# Editing a minibinder against a DNA repair methyltransferase

The starting design is a helical minibinder of 73 residues with no reliably predicted position on its target, methylated-DNA–[protein]-cysteine S-methyltransferase. All structures and outcomes here are computed, not measured, and real binding may differ.

Target sequence: MDNMKGTDFQIKVWKELERIPVGETRTYKEIAEAIGCPKSYRAVANACSANPNPIVIPCHRVVRSNGALGGYSGVGGVVKKREILESEGVILANLQHH

Starting design: QFIHARIEALSEEEANLMYFVVDAVGGNPETISKEELRARIQSFIDTYDEEIGKKYNITLEEARIALKIVDAL

Computed backbone of the complex, before any changes:
């Protein structure tokens, strides 16, 4: 098993991230809702930053509710996160209108 | 008693802190008892230093607030 071990909460978050299709995004709050802890968005964001394998677990597909990208734990930071999202077909201007 | 529903009944700010703290001490809000959670938070406070605070992104004040919240649950 190639996943880094994490807390039960972190694992819930990472498994939920794996469900986000290419070309879609979710907010940290939506992830919190999906895992049954809707007020846990600070803990969700922290779990995303602790993602042990950003190549496989798509933490780049999670953004802030206001459309800002938030952070990215992979190589290249937020600049790389933007590039990946655009390459997946995400139109970043649309995030700020939802 | 499972504390998940009790945490969801708190204000948004308090619940957000509690979920963060429960995760930091390695708990699961759906299964951890109030007593075990309290013990883990107290242990975290007792062993707190700047390195641990940076690792978990929690201040000592936040941990102490979380302990007070648990005592009120």
């Amino acid at each position: 098993m190639d996943n880094m071990k994490g807390t039960d909460f972190q694992i819930k978050v990472w498994k939920e991230l794996e469900r986000i299709p290419v070309g879609e995004t979710r907010t940290y709050k939506e992830i919190a809702e999906a895992i049954g802890c809707p007020k846990s968005y600070r803990a969700v964001a922290n779990a995303c930053s602790a993602n042990p394998n950003p190549i496989v677990i798509p933490c780049h597909r999670v953004v802030r509710s206001n459309g800002a990208l938030g952070g990215y734990s992979g190589v290249g930071g937020v600049v790389k996160k933007r590039e990946i999202l655009e390459s997946e077909g995400v139109i970043l201007a649309n995030l700020q209108h939802h | 008693q499972f504390i998940h529903a009790r945490i969801e009944a708190l204000s948004e700010e308090e619940a957000n802190l509690m979920y963060f703290v429960v995760d930091a001490v390695g708990g699961n809000p759906e299964t951890i008892s109030k007593e075990e959670l309290r013990a883990r938070i107290q242990s975290f406070i007792d062993t707190y230093d700047e390195e641990i605070g940076k690792k978990y992104n929690i201040t000592l004040e936040e941990a102490r607030i979380a302990l007070k919240i648990v005592d009120a649950l």

Each variant is compared with its parent, the best design so far. Edits are always in the binder, and the residues they contact belong to the target.

## 1. Tyr56Trp

Claim: this variant is predicted to bind better than its parent. Agree or disagree? Agree, it is. Tyr56 has no dependable pose to compare, and Trp56, in helix 4, makes no consistent target contact, so contacts do not explain the gain. The variant becomes the parent.

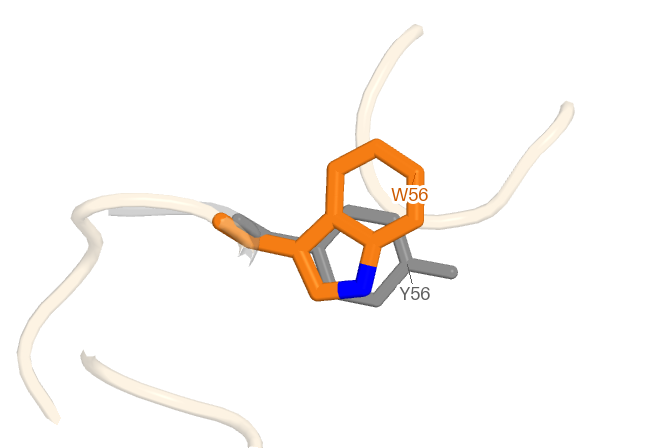
Tyr56Trp has no target residue close enough to draw; close-ups show old side chains in gray, new ones in orange and target residues in blue. The close-ups each come from a single predicted structure, whose polar contacts are dashed; the text goes by what most predictions agree on, which may be fewer bonds.

## 2. Phe20Asp and Asp23Thr

Is this variant worth synthesizing for tighter binding? No, it is predicted to bind far worse. In the parent's helix 2, Phe20 rests against the target's Arg42, Ala43 and Asn46, while Asp23 hydrogen-bonds to Thr7 and touches Phe9. The variant has no reliable pose. Burying a charge at 20 may be costly, but either edit could be responsible.

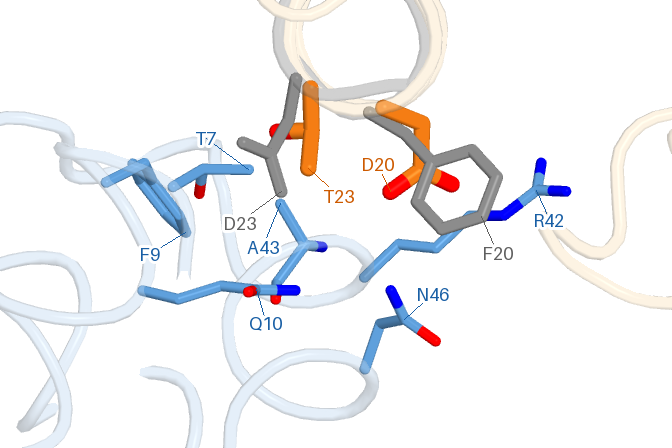
Phe20Asp and Asp23Thr, overlaid on the parent's pose, with target Thr7, Phe9, Gln10, Arg42, Ala43 and Asn46.

## 3. Glu12Trp and Glu62Trp

Do these edits improve predicted binding? No, they make it far worse. Glu12 in helix 2 forms a salt bridge with the target's Lys29 and a hydrogen bond with Tyr41, and Glu62 in helix 5 pairs with Arg42. Bulky, uncharged tryptophans cannot form salt bridges, which may be why the pose becomes uncertain.

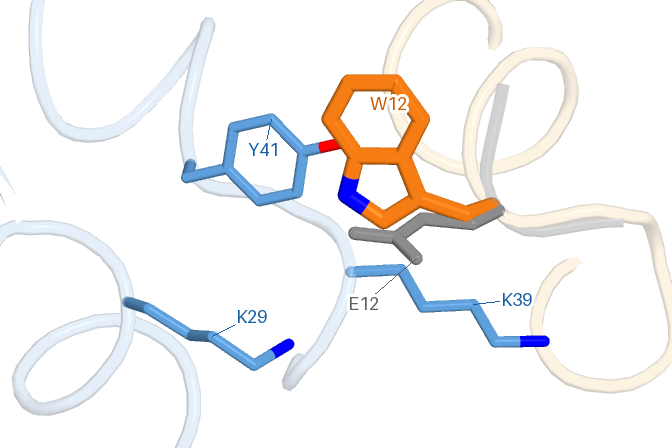
Glu12Trp, overlaid on the parent's pose, with target Lys29, Lys39 and Tyr41.

## 4. Asn28Tyr

Is predicted binding worse or better with this edit? Neither; it is about the same. Asn28, in a loop, only grazes the target's Asp8. The longer tyrosine lies against Asp8, Phe9 and Lys12 and hydrogen-bonds to Lys12. These added contacts bring no clear benefit, and the parent stays.

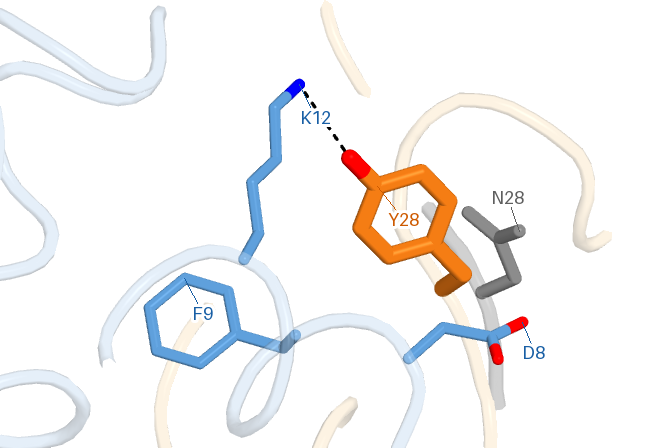
Asn28Tyr with target Asp8, Phe9 and Lys12.

## 5. Asn16His

Is binding predicted to be lost with this edit? Yes, it declines sharply. Asn16 in helix 2 nestles against the target's Tyr41 and Arg42 and hydrogen-bonds to their backbone. With histidine, no dependable pose remains. Backbone partners demand precise geometry, which a small amide probably meets more easily than a ring.

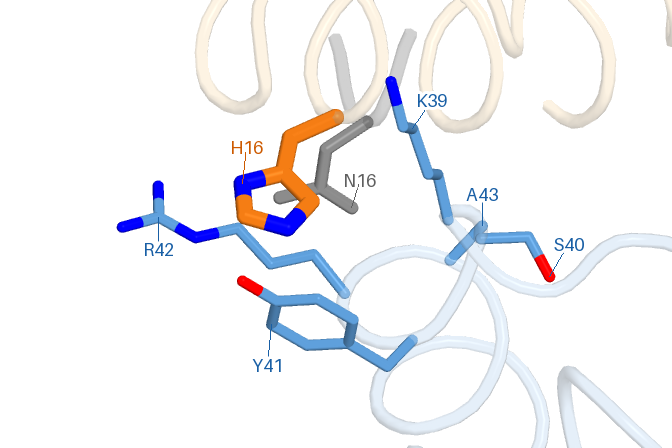
Asn16His with target Lys39, Ser40, Tyr41, Arg42 and Ala43.

## 6. Phe20Val

Claim: this variant is predicted to bind better than its parent. Agree or disagree? Agree, and by a large margin. Valine keeps phenylalanine's packing on the target's Arg42 and Ala43 but no longer reaches Asn46. The binder's Glu8 and Asn16 gain hydrogen bonds to the Lys39 backbone, and Asn16 also bonds to Tyr41. A smaller, still nonpolar side chain may let helix 2 settle closer. This is the new parent.

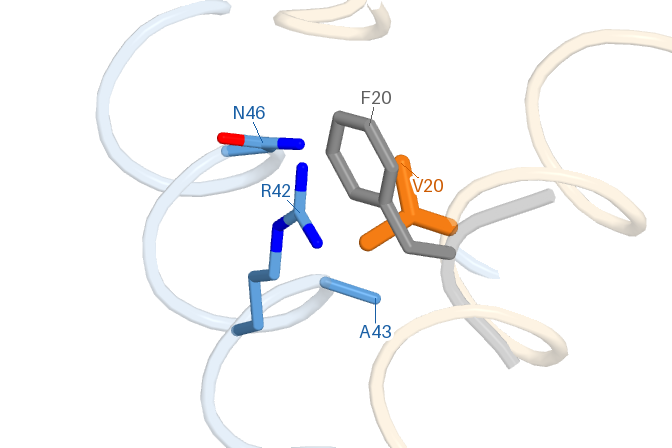
Phe20Val with target Arg42, Ala43 and Asn46.

## 7. Ile52Lys

Is this variant worth synthesizing for tighter binding? No, it is expected to bind worse. Neither side chain at this helix 4 position holds a contact with the target, so the interface offers no explanation. Losing a nonpolar residue might disturb the binder's own packing.

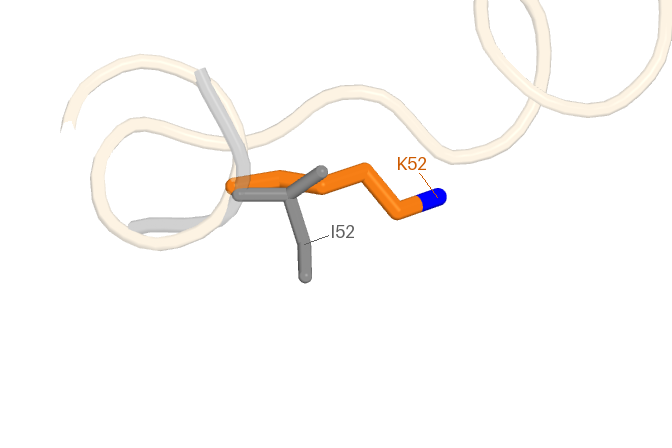
Ile52Lys, with no target residue near enough to draw.

## 8. Glu8Asp and Glu62Val

Do these edits improve predicted binding? No, it becomes far worse. Glu8 in helix 1 lies on the target's Pro38 and Lys39 and hydrogen-bonds with Lys39, while Glu62 pairs with Arg42. The variant shortens one acid, removes the other and cannot be placed reliably. This pair alone cannot show which edit matters.

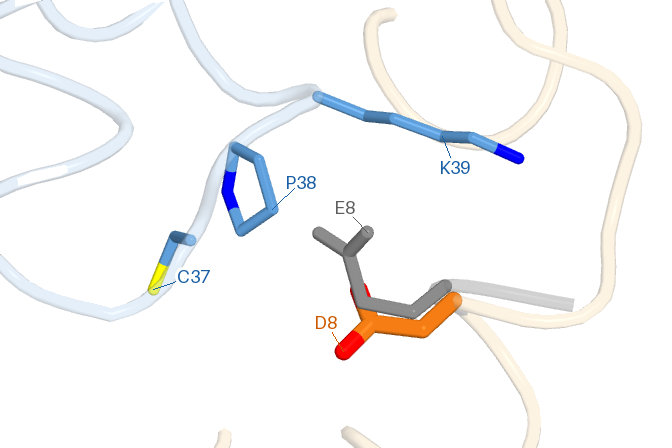
Glu8Asp, overlaid on the parent's pose, with target Cys37, Pro38 and Lys39.

## 9. Glu12Asp and Val20Asp

Is predicted binding worse or better with these edits? Far worse, and the pose is again uncertain. Aspartate at 12 may be too short to keep glutamate's hydrogen bond to the target's Tyr41. At 20, it puts a charge where valine covers Arg42 and Ala43. Both variants with Asp20 fare badly, though neither isolates it.

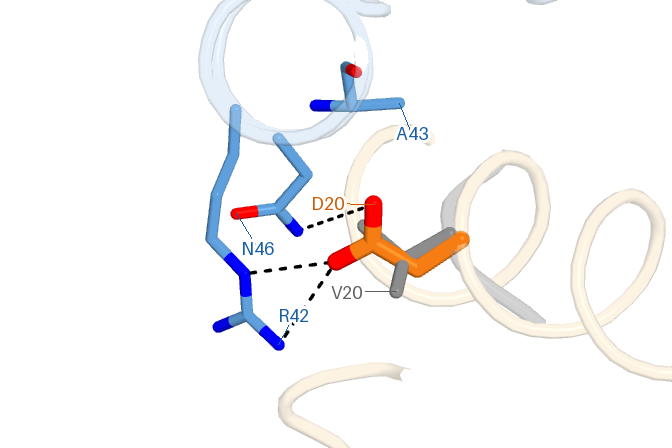
Val20Asp with target Arg42, Ala43 and Asn46.

## 10. Asp23Ser and Lys55His

Is binding predicted to be lost with these edits? Yes, it falls steeply. Ser23 still touches the target's Phe9 but gives up aspartate's packing on Thr7, bonding to it only through the binder's backbone. Position 55 in helix 4 has no lasting contact either way. The binder's Trp56 and Asn57 lose backbone hydrogen bonds to Asn46 and Arg42 respectively, although Asn57 now leans on Asn46. Ser23 is the likelier cause, since it lies at the interface.

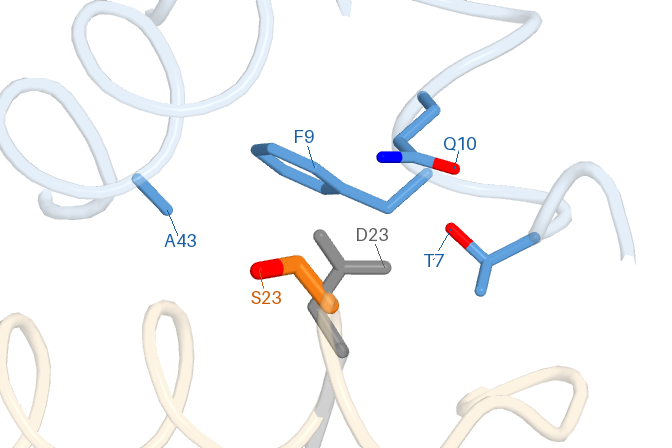
Asp23Ser with target Thr7, Phe9, Gln10 and Ala43.

## 11. Asn57Arg

Claim: this variant is predicted to bind better than its parent. Agree or disagree? Disagree; they are about equal. This loop residue keeps its backbone hydrogen bond to the target's Arg42, while arginine adds packing on Asn46 and a hydrogen bond to Ser49. The backbone bond may matter more than the side chain. The parent stays.

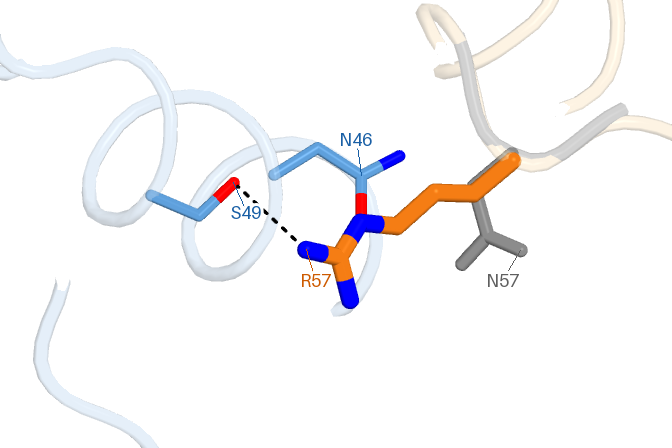
Asn57Arg with target Asn46 and Ser49.

## 12. His4Lys and Glu35Ala

Is this variant worth synthesizing for tighter binding? Likely yes, as it is predicted to bind better. Lys4 in helix 1 keeps histidine's hydrogen bond to the target's Gly36 backbone but drops its packing on Cys37. Position 35 in helix 3 stays out of regular contact, and the binder's Asn16 gains packing on Ser40. Lysine's flexible reach may suit a backbone carbonyl, but neither edit can take sole credit. Both pass into the new parent.

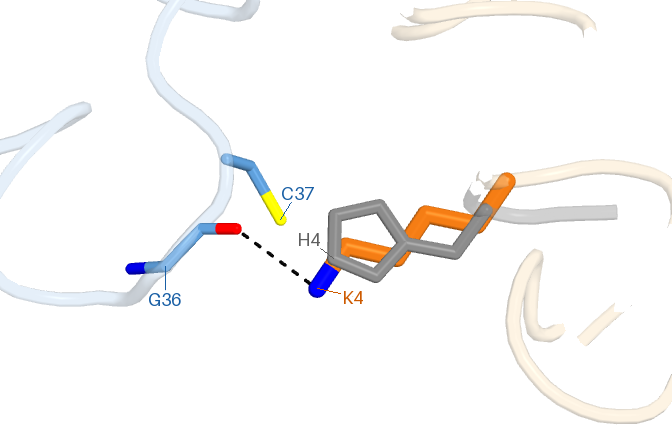
His4Lys with target Gly36 and Cys37.

## 13. Glu8Asp and Val21Ile

Do these edits improve predicted binding? No, they are roughly neutral and are not kept. Asp8 loses glutamate's packing on the target's Pro38 and Lys39, yet its backbone still bonds to Lys39. Position 21 in helix 2 makes no regular contact with either side chain. Tolerance of Asp8 here points to Glu62Val as the problem in variant 8, although the parents differ.

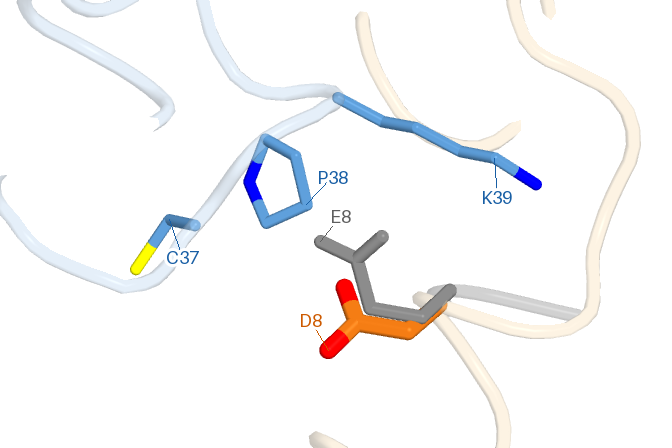
Glu8Asp with target Cys37, Pro38 and Lys39.

## 14. Asn57Arg and Arg64Lys

Is predicted binding worse or better with these edits? Neither; it is essentially unchanged, so the parent stays. Arg57 trades asparagine's hydrogen bond to the target's Asn46 for packing, and the backbone bond to Arg42 again survives. Position 64 in helix 5 keeps its charge and has no steady partner on the target.

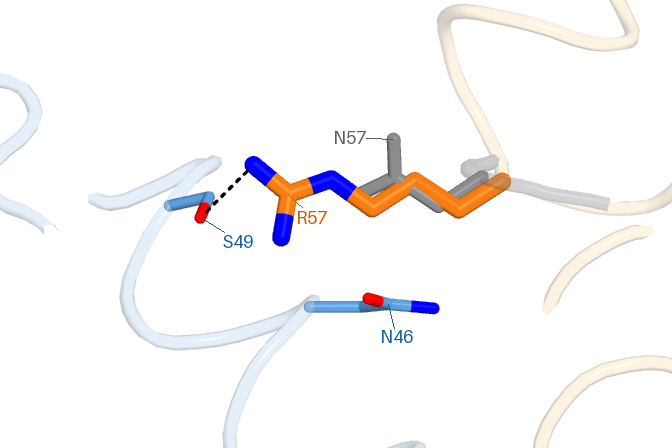
Asn57Arg with target Asn46 and Ser49.

## 15. Lys4Arg and Ala15Glu

Is binding predicted to be lost with these edits? Yes, it drops heavily. Arg4 preserves the hydrogen bond to the target's Gly36 backbone. Glu15 in helix 2 rests on Lys39, as alanine does, and adds a salt bridge to it. However, the binder's Glu8 loses its hold on Pro38 and Lys39. The larger Glu15 may crowd out Glu8 or repel it, though Arg4 could also contribute.

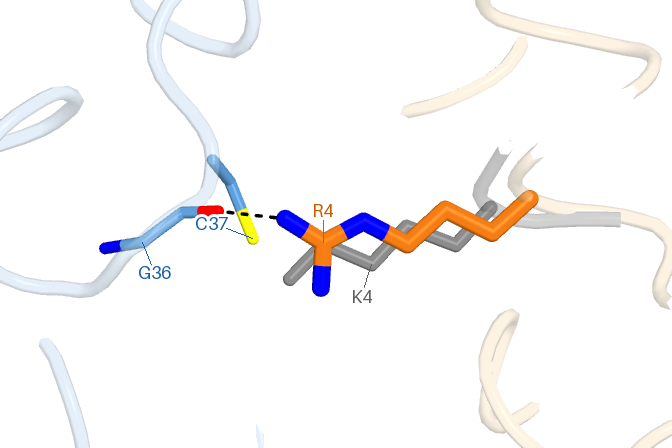
Lys4Arg with target Gly36 and Cys37.

## 16. Lys4Glu and Glu62Gln

Claim: this variant is predicted to bind better than its parent. Agree or disagree? Disagree; it comes out far worse. Glu4 cannot donate lysine's hydrogen bond and merely brushes the target's Gly36 and Cys37. Neutral Gln62 loses the salt bridge to Arg42. The binder's Asn16 also loses its backbone bond with Lys39 and its packing on Ser40. Either edit could plausibly loosen the interface.

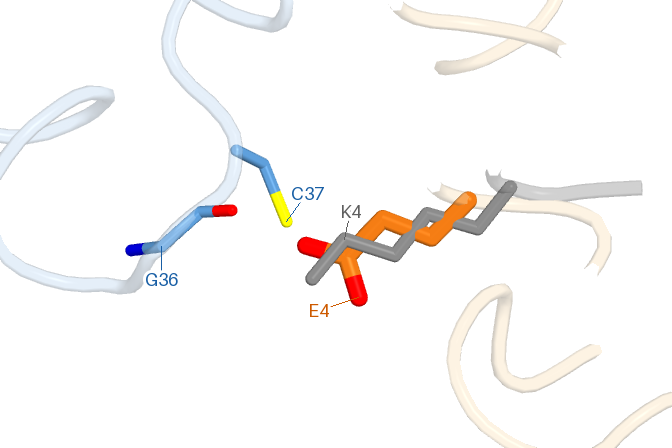
Lys4Glu with target Gly36 and Cys37.

## The best design

Variant 12 is the overall best, carrying His4Lys, Phe20Val, Glu35Ala and Tyr56Trp. It is predicted to bind far better than the starting design, with a confidently modelled interface.

Final sequence: QFIKARIEALSEEEANLMYVVVDAVGGNPETISKAELRARIQSFIDTYDEEIGKKWNITLEEARIALKIVDAL

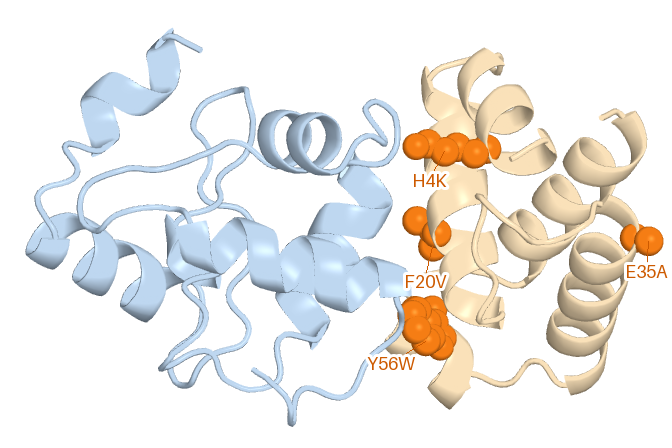
The final complex, with the target pale blue, the binder pale orange and side chains that differ from the start as orange spheres.

## What this target wants

The predictions favor a close fit of binder helix 2 against the target's Lys39 to Ala43. Asn16 supplies a compact amide that bonds to the target's backbone, and Val20 provides small, nonpolar packing on Arg42 and Ala43. Nearby, Ala15 rests on Lys39, and Tyr19 covers Cys37, Lys39 and Ser40.

Around this center, they favor acids on the binder: Glu12 for the target's Lys29 and Tyr41, Asp23 for Thr7, and Glu62 for Arg42. Every variant replacing one of these is predicted to bind far worse, though always alongside another edit.

At the edges, the binder's Lys4 donates a hydrogen bond to Gly36, and the aromatic Trp56 now lies on Thr7 and Gln10. Binder positions 8, 10, 56 and 57 bond to the target through their backbone, and 8 and 57 tolerate the side-chain changes in variants 11, 13 and 14.

The predictions argue against histidine at 16, phenylalanine at 20 and lysine at 52, and, less directly, against acids at 4, 15 and 20. Extra contacts alone do not ensure better predicted binding, so favor edits that preserve the existing backbone hydrogen bonds and salt bridges.